User: The target is a plasmid stabilization protein from Campylobacter, possibly just one domain of it: MKIIQSPRFVKEINTILSFIAQDSKTRARTFKDELLMQSKDLANMPFRFRKSITSDNDNVRDFIFKGYVIPFLIQDDTITVLGIYKENEWKS

The starting design is a 63-residue minibinder: MSIEEAIELVKEYAKNHTAEEVGDYLKNEKGYSVDEIKEILDNIDDVRYLALKFGVMLYLQSQ

In silico complex, binder last:
């Protein structure tokens, strides 16, 4: 099962990483490395993650990381990472 | 190809391609192992490429 990124996620993660990097390049690299480390298990029993609050689709699940919500779509042999946003509320 | 040449190849290719396409290009067309790709990416010391590094490694390690 492969994990791919949606264009929305790419834009959102780049914004978050750029924001952190303005304060500390080291903190931005650490955030990226830790997120990558914890994201490796998305393909392992992906339905164990909670149903996404952003979708009525049961194939969309939420992965929580450091107060961020990362919705992902489970398909036959592909997981698509849909976005990343702060847990406090939806932003467009 | 030197590490420096590989880095510039990655930077140029990424201008018009997704992280998944970059990963496939390095692995399938250039013949690098996942470990070699990780080494190439780790040597890009420019924070503008953090999202690319994340996406390439997430994709390749998920296969």
């Amino acid at each position: 099962m492969k994990i791919i990124q949606s264009p929305r996620f790419v834009k959102e993660i780049n914004t978050i990483l750029s924001f952190i990097a303005q304060d500390s390049k080291t903190r931005a690299r650490t955030f990226k490395d830790e997120l990558l480390m914890q994201s490796k298990d998305l393909a392992n029993m992906p339905f164990r993650f909670r149903k996404s609050i952003t979708s009525d689709n049961d194939n969309v699940r939420d992965f929580i990381f450091k107060g961020y919500v990362i919705p992902f779509l489970i398909q036959d042999d592909t997981i698509t990472v849909l976005g990343i946003y702060k847990e406090n509320e939806w932003k467009s | 190809m030197s590490i420096e040449e590989a880095i510039e190849l990655v930077k140029e290719y990424a201008k018009n391609h997704t992280a998944e396409e970059v990963g496939d290009y390095l692995k399938n067309e250039k013949g690098y192992s996942v470990d070699e790709i990780k080494e190439i990416l780790d040597n890009i010391d420019d924070v503008r490429y953090l999202a690319l590094k994340f996406g390439v490694m997430l994709y390749l390690q998920s296969q």

Where do they meet?

Expert: The binder's fourth helix lies against a helical face of the target, where the hydrophobic F9, L17, L35 and L36 are accompanied by the positively charged K25, R29, K32 and K40. The site extends onto the target strand from K2 to Q5. All structures and effects described here come from comparing computed predictions of the interface, and none is measured. Each variant is judged against the parent sequence, meaning the best design up to that point.

User: What does L58A do?

Expert: Binder L58, on the fourth helix, rests against target I3, L36 and S39. The edit is predicted to be very harmful, and the model cannot place the variant reliably on the target. Alanine is probably too short to fill the space between the target's strand and helix. L58 stays.

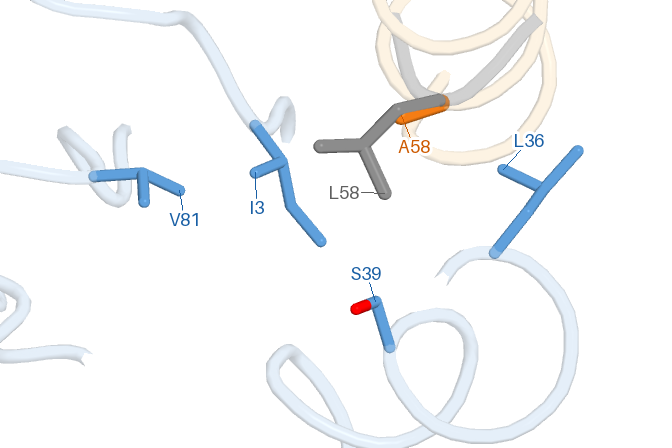
L58A is laid onto the parent's pose near target I3, L36 and S39, with the old side chain gray, the new one orange and target residues blue. Here and below, any dashes link polar atoms that lie close in one sampled model; the text follows the consensus of the predictions, so the two can differ.

User: What about D45N+S62L?

Expert: Binder D45, in a loop, forms a salt bridge with target R29. Binder S62 touches target K2 and I3 and hydrogen-bonds to the I3 backbone. This variant is far less likely to bind, by the model, and is dropped. No dependable complex emerges. Asparagine lacks the charge and leucine lacks the hydroxyl, so either loss could matter.

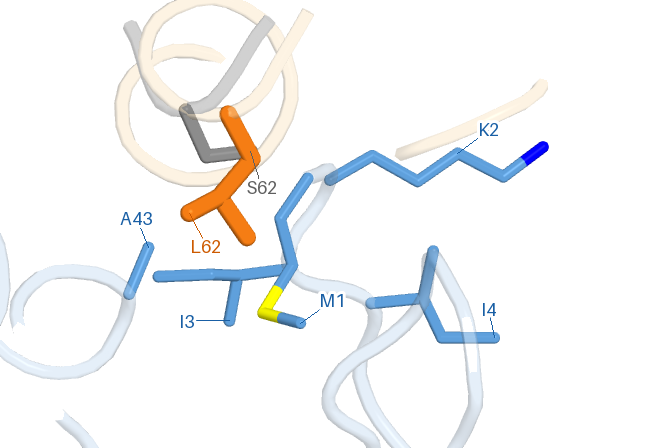
S62L is superimposed on the parent's pose beside target K2, I3 and I4.

User: How does R48A+L50M fare?

Expert: Both positions are on the binder's fourth helix, where R48 grazes target N14 and L50 contacts target A28, R29 and K32. The pair is predicted to strengthen binding greatly, and the variant becomes the parent sequence. A48 makes no lasting contact, while M50 keeps leucine's partners and adds target L17. Binder L58 also shifts from target S39 to Q5. The gain could come from methionine's reach or from removing a positive charge near a lysine- and arginine-rich surface.

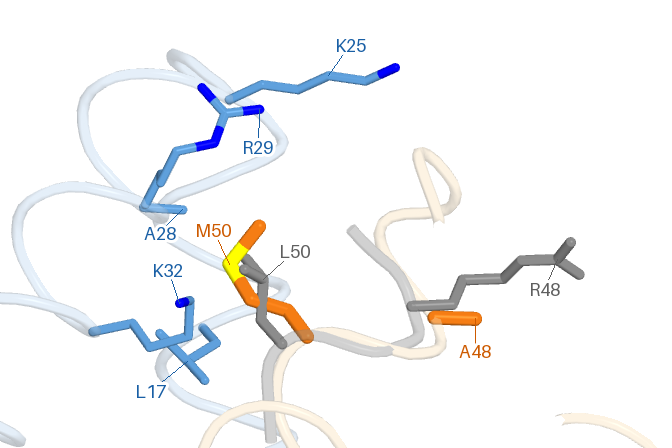
R48A+L50M is shown with target L17, A28, R29 and K32.

User: And M57F?

Expert: Binder M57, on the same helix, leans on target L36. The edit is predicted to weaken binding, so methionine remains. F57 still meets L36, and binder Q61 gains a hydrogen bond to target S39, so the contacts do not explain the decline.

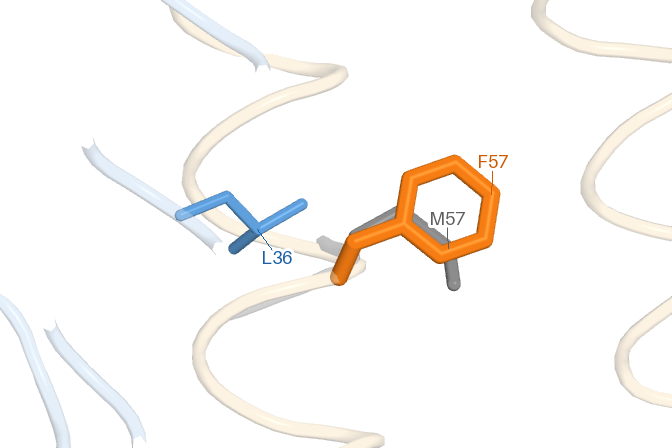
M57F appears beside target L36.

User: What happens with V47E+F54D?

Expert: Along the binder's fourth helix, V47 touches target A21 and K25, and F54 nestles among target F9, K32, L35 and L36. The combination is predicted to be severely harmful and is set aside. The model finds no convincing bound arrangement. Although nearby lysines might seem to invite acidic residues, burying a charge in a nonpolar contact is costly, and that could apply at either position.

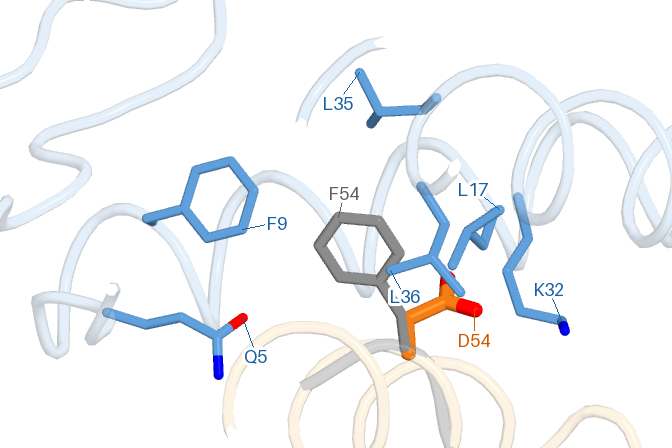
F54D is overlaid on the parent's pose among target F9, K32, L35 and L36.

User: What does F54T do on its own?

Expert: It replaces the binder's ring lying against target F9, K32, L35 and L36. The variant is much less likely to bind, by the model, and F54 is kept. The binder's placement becomes uncertain even without an added charge, which suggests that this pocket needs more hydrophobic bulk than threonine offers.

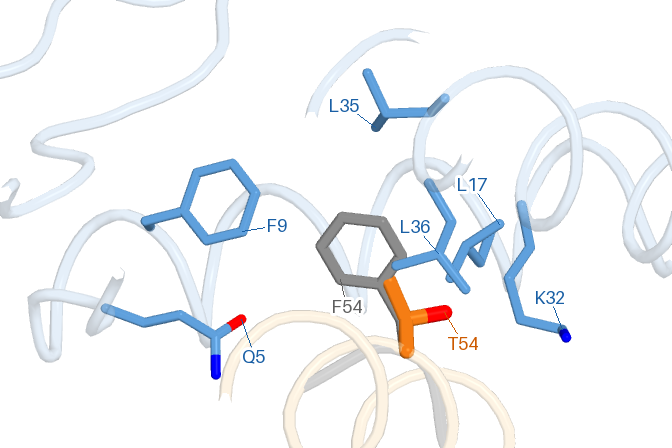
F54T is placed on the parent's pose with target F9, K32, L35 and L36.

User: How about V47W?

Expert: The binder's compact V47 sits against target A21 and K25. Tryptophan is predicted to weaken binding sharply and is not adopted. W47 contacts target L17, A21 and A28, while binder M50 loses A28. The large ring may be crowding its neighbor off that surface.

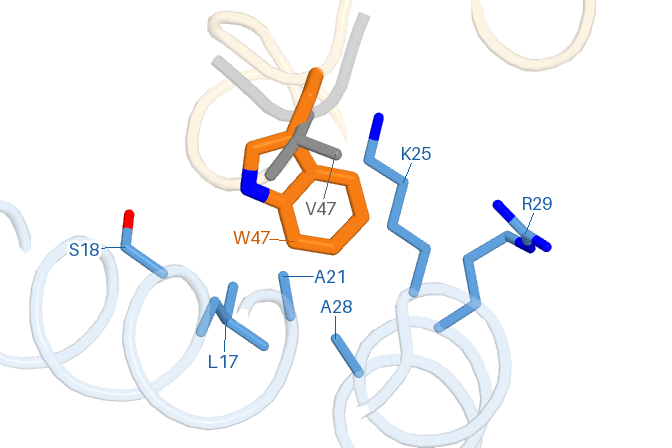
V47W is drawn with target L17, A21, K25 and A28.

User: What is the effect of A51N+Y59F?

Expert: On the fourth helix, binder A51 meets target N14 and binder Y59 meets target I4. Together the edits are predicted to be highly harmful, leaving the parent sequence unchanged. There is no trustworthy pose to inspect. Asparagine may not fit where alanine does, or the tyrosine hydroxyl may matter, but this variant cannot distinguish the two.

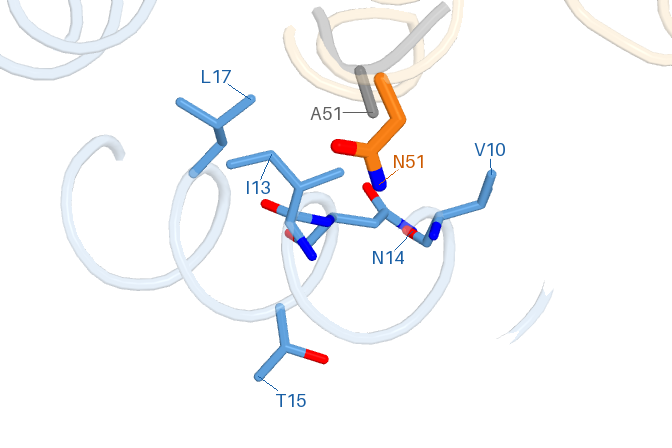
A51N is mapped onto the parent's pose near target I13, N14 and L17.

User: And K53A+Q61L?

Expert: In the parent's fourth helix, K53 only brushes target K32, and Q61 lies against target L36. The pair is predicted to be helpful, and both edits are carried forward. A53 still skims K32, while L61 rests on target K40. Binder L58 returns from target Q5 to S39, and binder M50 loses target L17. Removing K53 may ease repulsion from K32, and leucine may suit the hydrocarbon stem of K40, though neither effect is isolated.

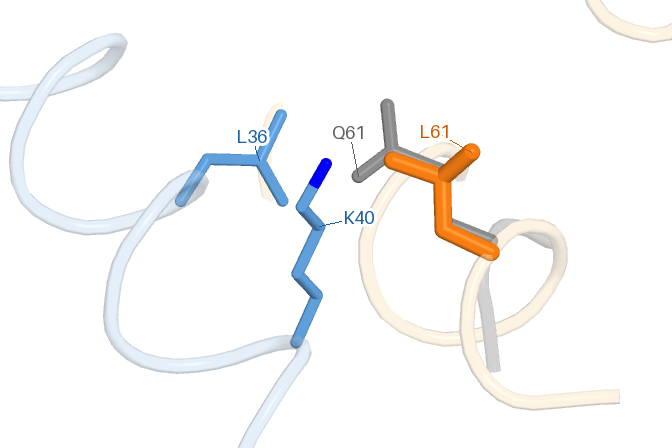
Q61L is shown alongside target L36 and K40.

User: What comes of A51R+L61V?

Expert: Binder A51 touches target N14, and binder L61 touches target K40. By the model, this variant is far less likely to bind, so it is discarded. R51 spreads over target V10, I13 and N14, and V61 retains K40. Binder D42 gains a salt bridge to target K32, but binder D45 loses a backbone hydrogen bond with target K25, and binder Y59 leaves target I4. A bulky residue at 51 may displace the helix, which would also fit the A51N result, although both variants carry a second edit.

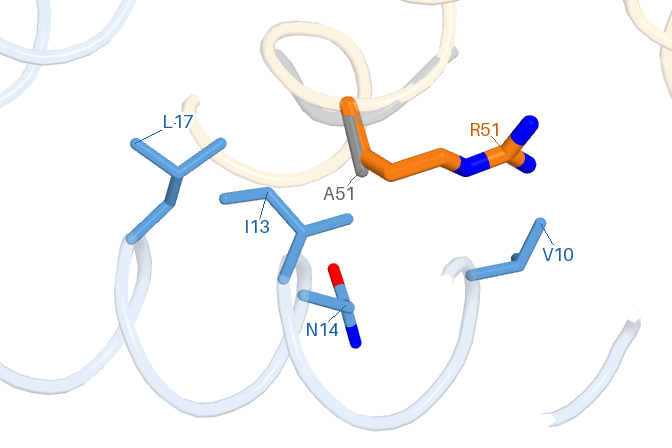
A51R appears with target V10, I13 and N14.

User: What does D45Q change?

Expert: In the current parent, loop residue D45 makes a salt bridge and a backbone hydrogen bond with target K25. The edit is predicted to be harmless but offers no clear gain, so D45 stays. Q45 hardly reaches K25, suggesting that those polar contacts contribute little. That casts some suspicion on S62L in the earlier pair, though the parent and the replacement at 45 differ.

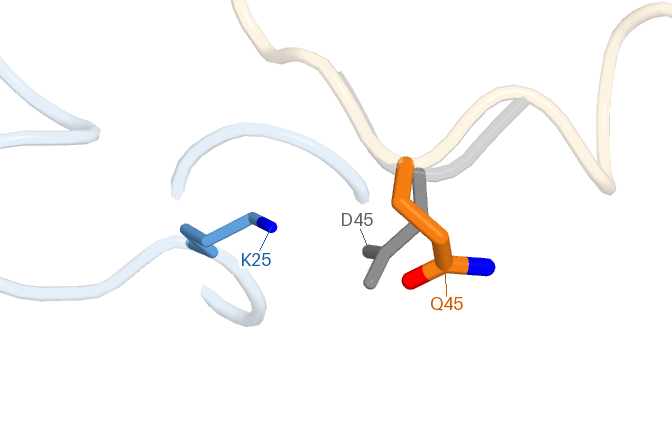
D45Q is drawn next to target K25.

User: How does I44W+M57P do?

Expert: Binder I44, in the loop, has only glancing contact with target R29, while binder M57 lies on target L36. The edits are predicted to be harmful, and neither is kept. W44 and P57 make much the same contacts as before. Binder F54 adds target Q5 and S39, and binder D42 forms a salt bridge with target K32. These contacts do not account for the loss. Proline may strain the fourth helix, but tryptophan could also contribute.

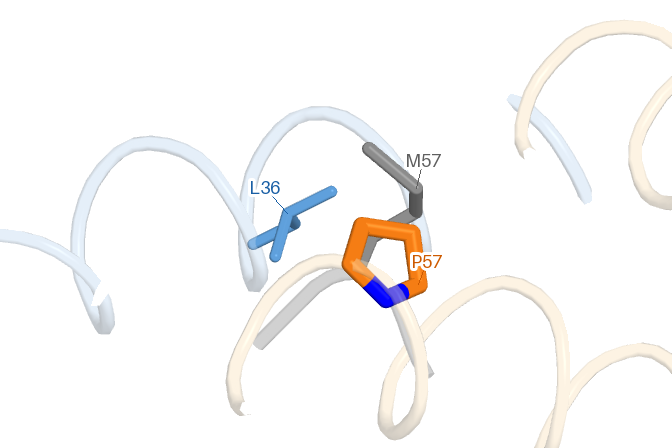
M57P is shown against target L36.

User: What about E20I?

Expert: E20, on the binder's second helix, touches target I4 and hydrogen-bonds to the backbone of target Q5. Isoleucine is predicted to weaken binding, so glutamate is retained. I20 still touches I4 but cannot make the hydrogen bond, and binder Y59 loses its contact with I4. The target strand seems to favor a polar partner for its backbone.

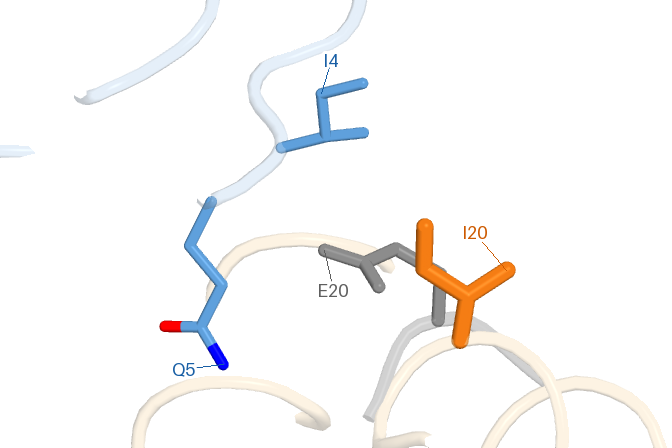
E20I is pictured with target I4 and Q5.

User: What happens with M50L?

Expert: This restores the starting leucine where binder M50 now contacts target A28, R29 and K32. The variant is more likely to bind, by the model, and becomes the parent sequence. L50 covers A28 and R29, while K32 forms a salt bridge with binder D42. Binder D45 trades its bonds to target K25 for a backbone hydrogen bond with R29. Leucine may let this region settle more comfortably. The result also hints that R48A drives the earlier paired gain, although that edit is not tested alone.

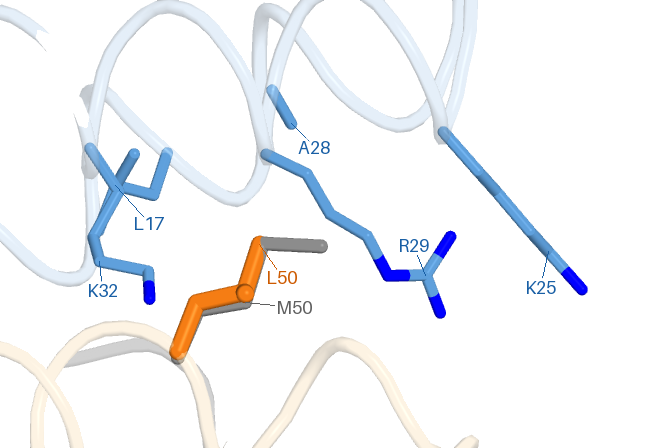
M50L is displayed among target K25, A28, R29 and K32.

User: And F54M?

Expert: Binder F54 occupies the pocket formed by target F9, K32, L35 and L36. Methionine is predicted to leave binding about the same, and the parent sequence keeps F54. M54 reaches all the same residues. Taken with the threonine and aspartate variants, this suggests that the pocket needs a large nonpolar side chain, which need not be aromatic.

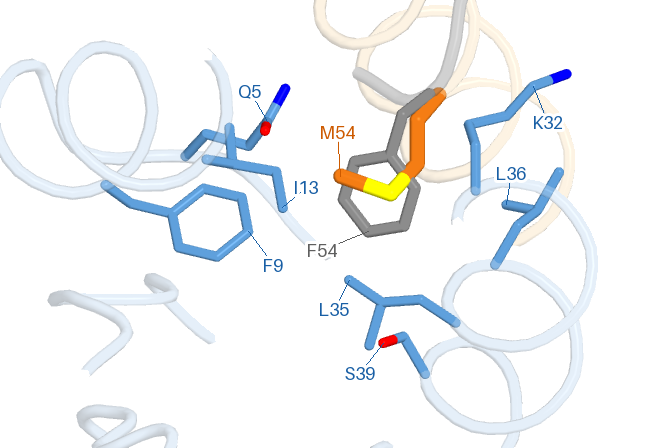
F54M is shown amid target F9, K32, L35 and L36.

User: How does E20K+L61R turn out?

Expert: Binder E20 engages target I4 and the Q5 backbone, and binder L61 now rests on target L36. The pair is predicted to weaken binding greatly and is rejected. K20 has no stable contact, R61 scarcely meets L36, and binder L58 loses target S39. Lysine cannot accept a hydrogen bond as glutamate does, and arginine is a poor match for leucine. Added positive charge may also hurt, but the share of each edit is unknown.

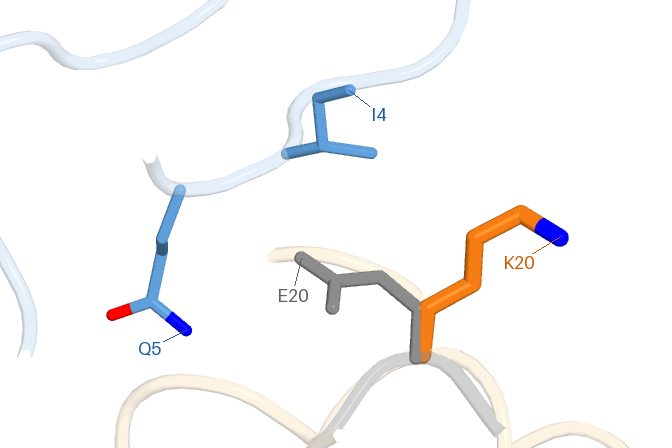
E20K appears near target I4 and Q5.

User: Which design is best overall?

Expert: It is the starting design with R48A+K53A+Q61L, since position 50 returns to leucine. The model is confident in its interface and finds it far more likely to bind than the start.

Its sequence is: MSIEEAIELVKEYAKNHTAEEVGDYLKNEKGYSVDEIKEILDNIDDVAYLALAFGVMLYLLSQ

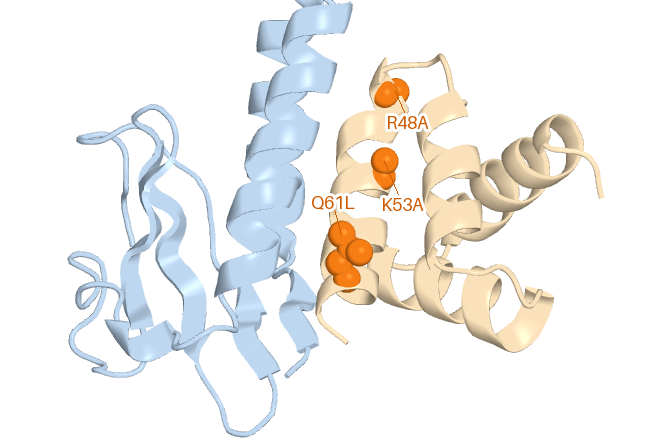
The whole final complex has the target in pale blue and the binder in pale orange, with side chains that differ from the start as orange spheres.

User: What does this target want from a binder?

Expert: The predictions favor a helix with large hydrophobic side chains at binder positions 54 and 58. Phenylalanine or methionine suits 54, against target F9, K32, L35 and L36, and leucine suits 58, against target I3, L36 and S39. Binder M57 and L61 extend the cover over target L36. Earlier in that helix, the preferred residues are a compact valine at 47, leucine at 50 and, judging only from paired edits, alanine at 51.

Along the target strand, the models favor hydrogen bonds to the backbone from binder E20 and probably S62, with binder Y59 against target I4. The salt bridge from binder position 45 appears dispensable. Alanines at binder 48 and 53 accompany the gains, perhaps because they remove positive charge near a positively charged site.

The predictions argue against small side chains at 54 or 58, bulky rings at 47 or 57, and losing the hydrogen-bond acceptor at 20. Less directly, they also disfavor acids in the hydrophobic contacts, proline in the interface helix and extra positive charge facing the target.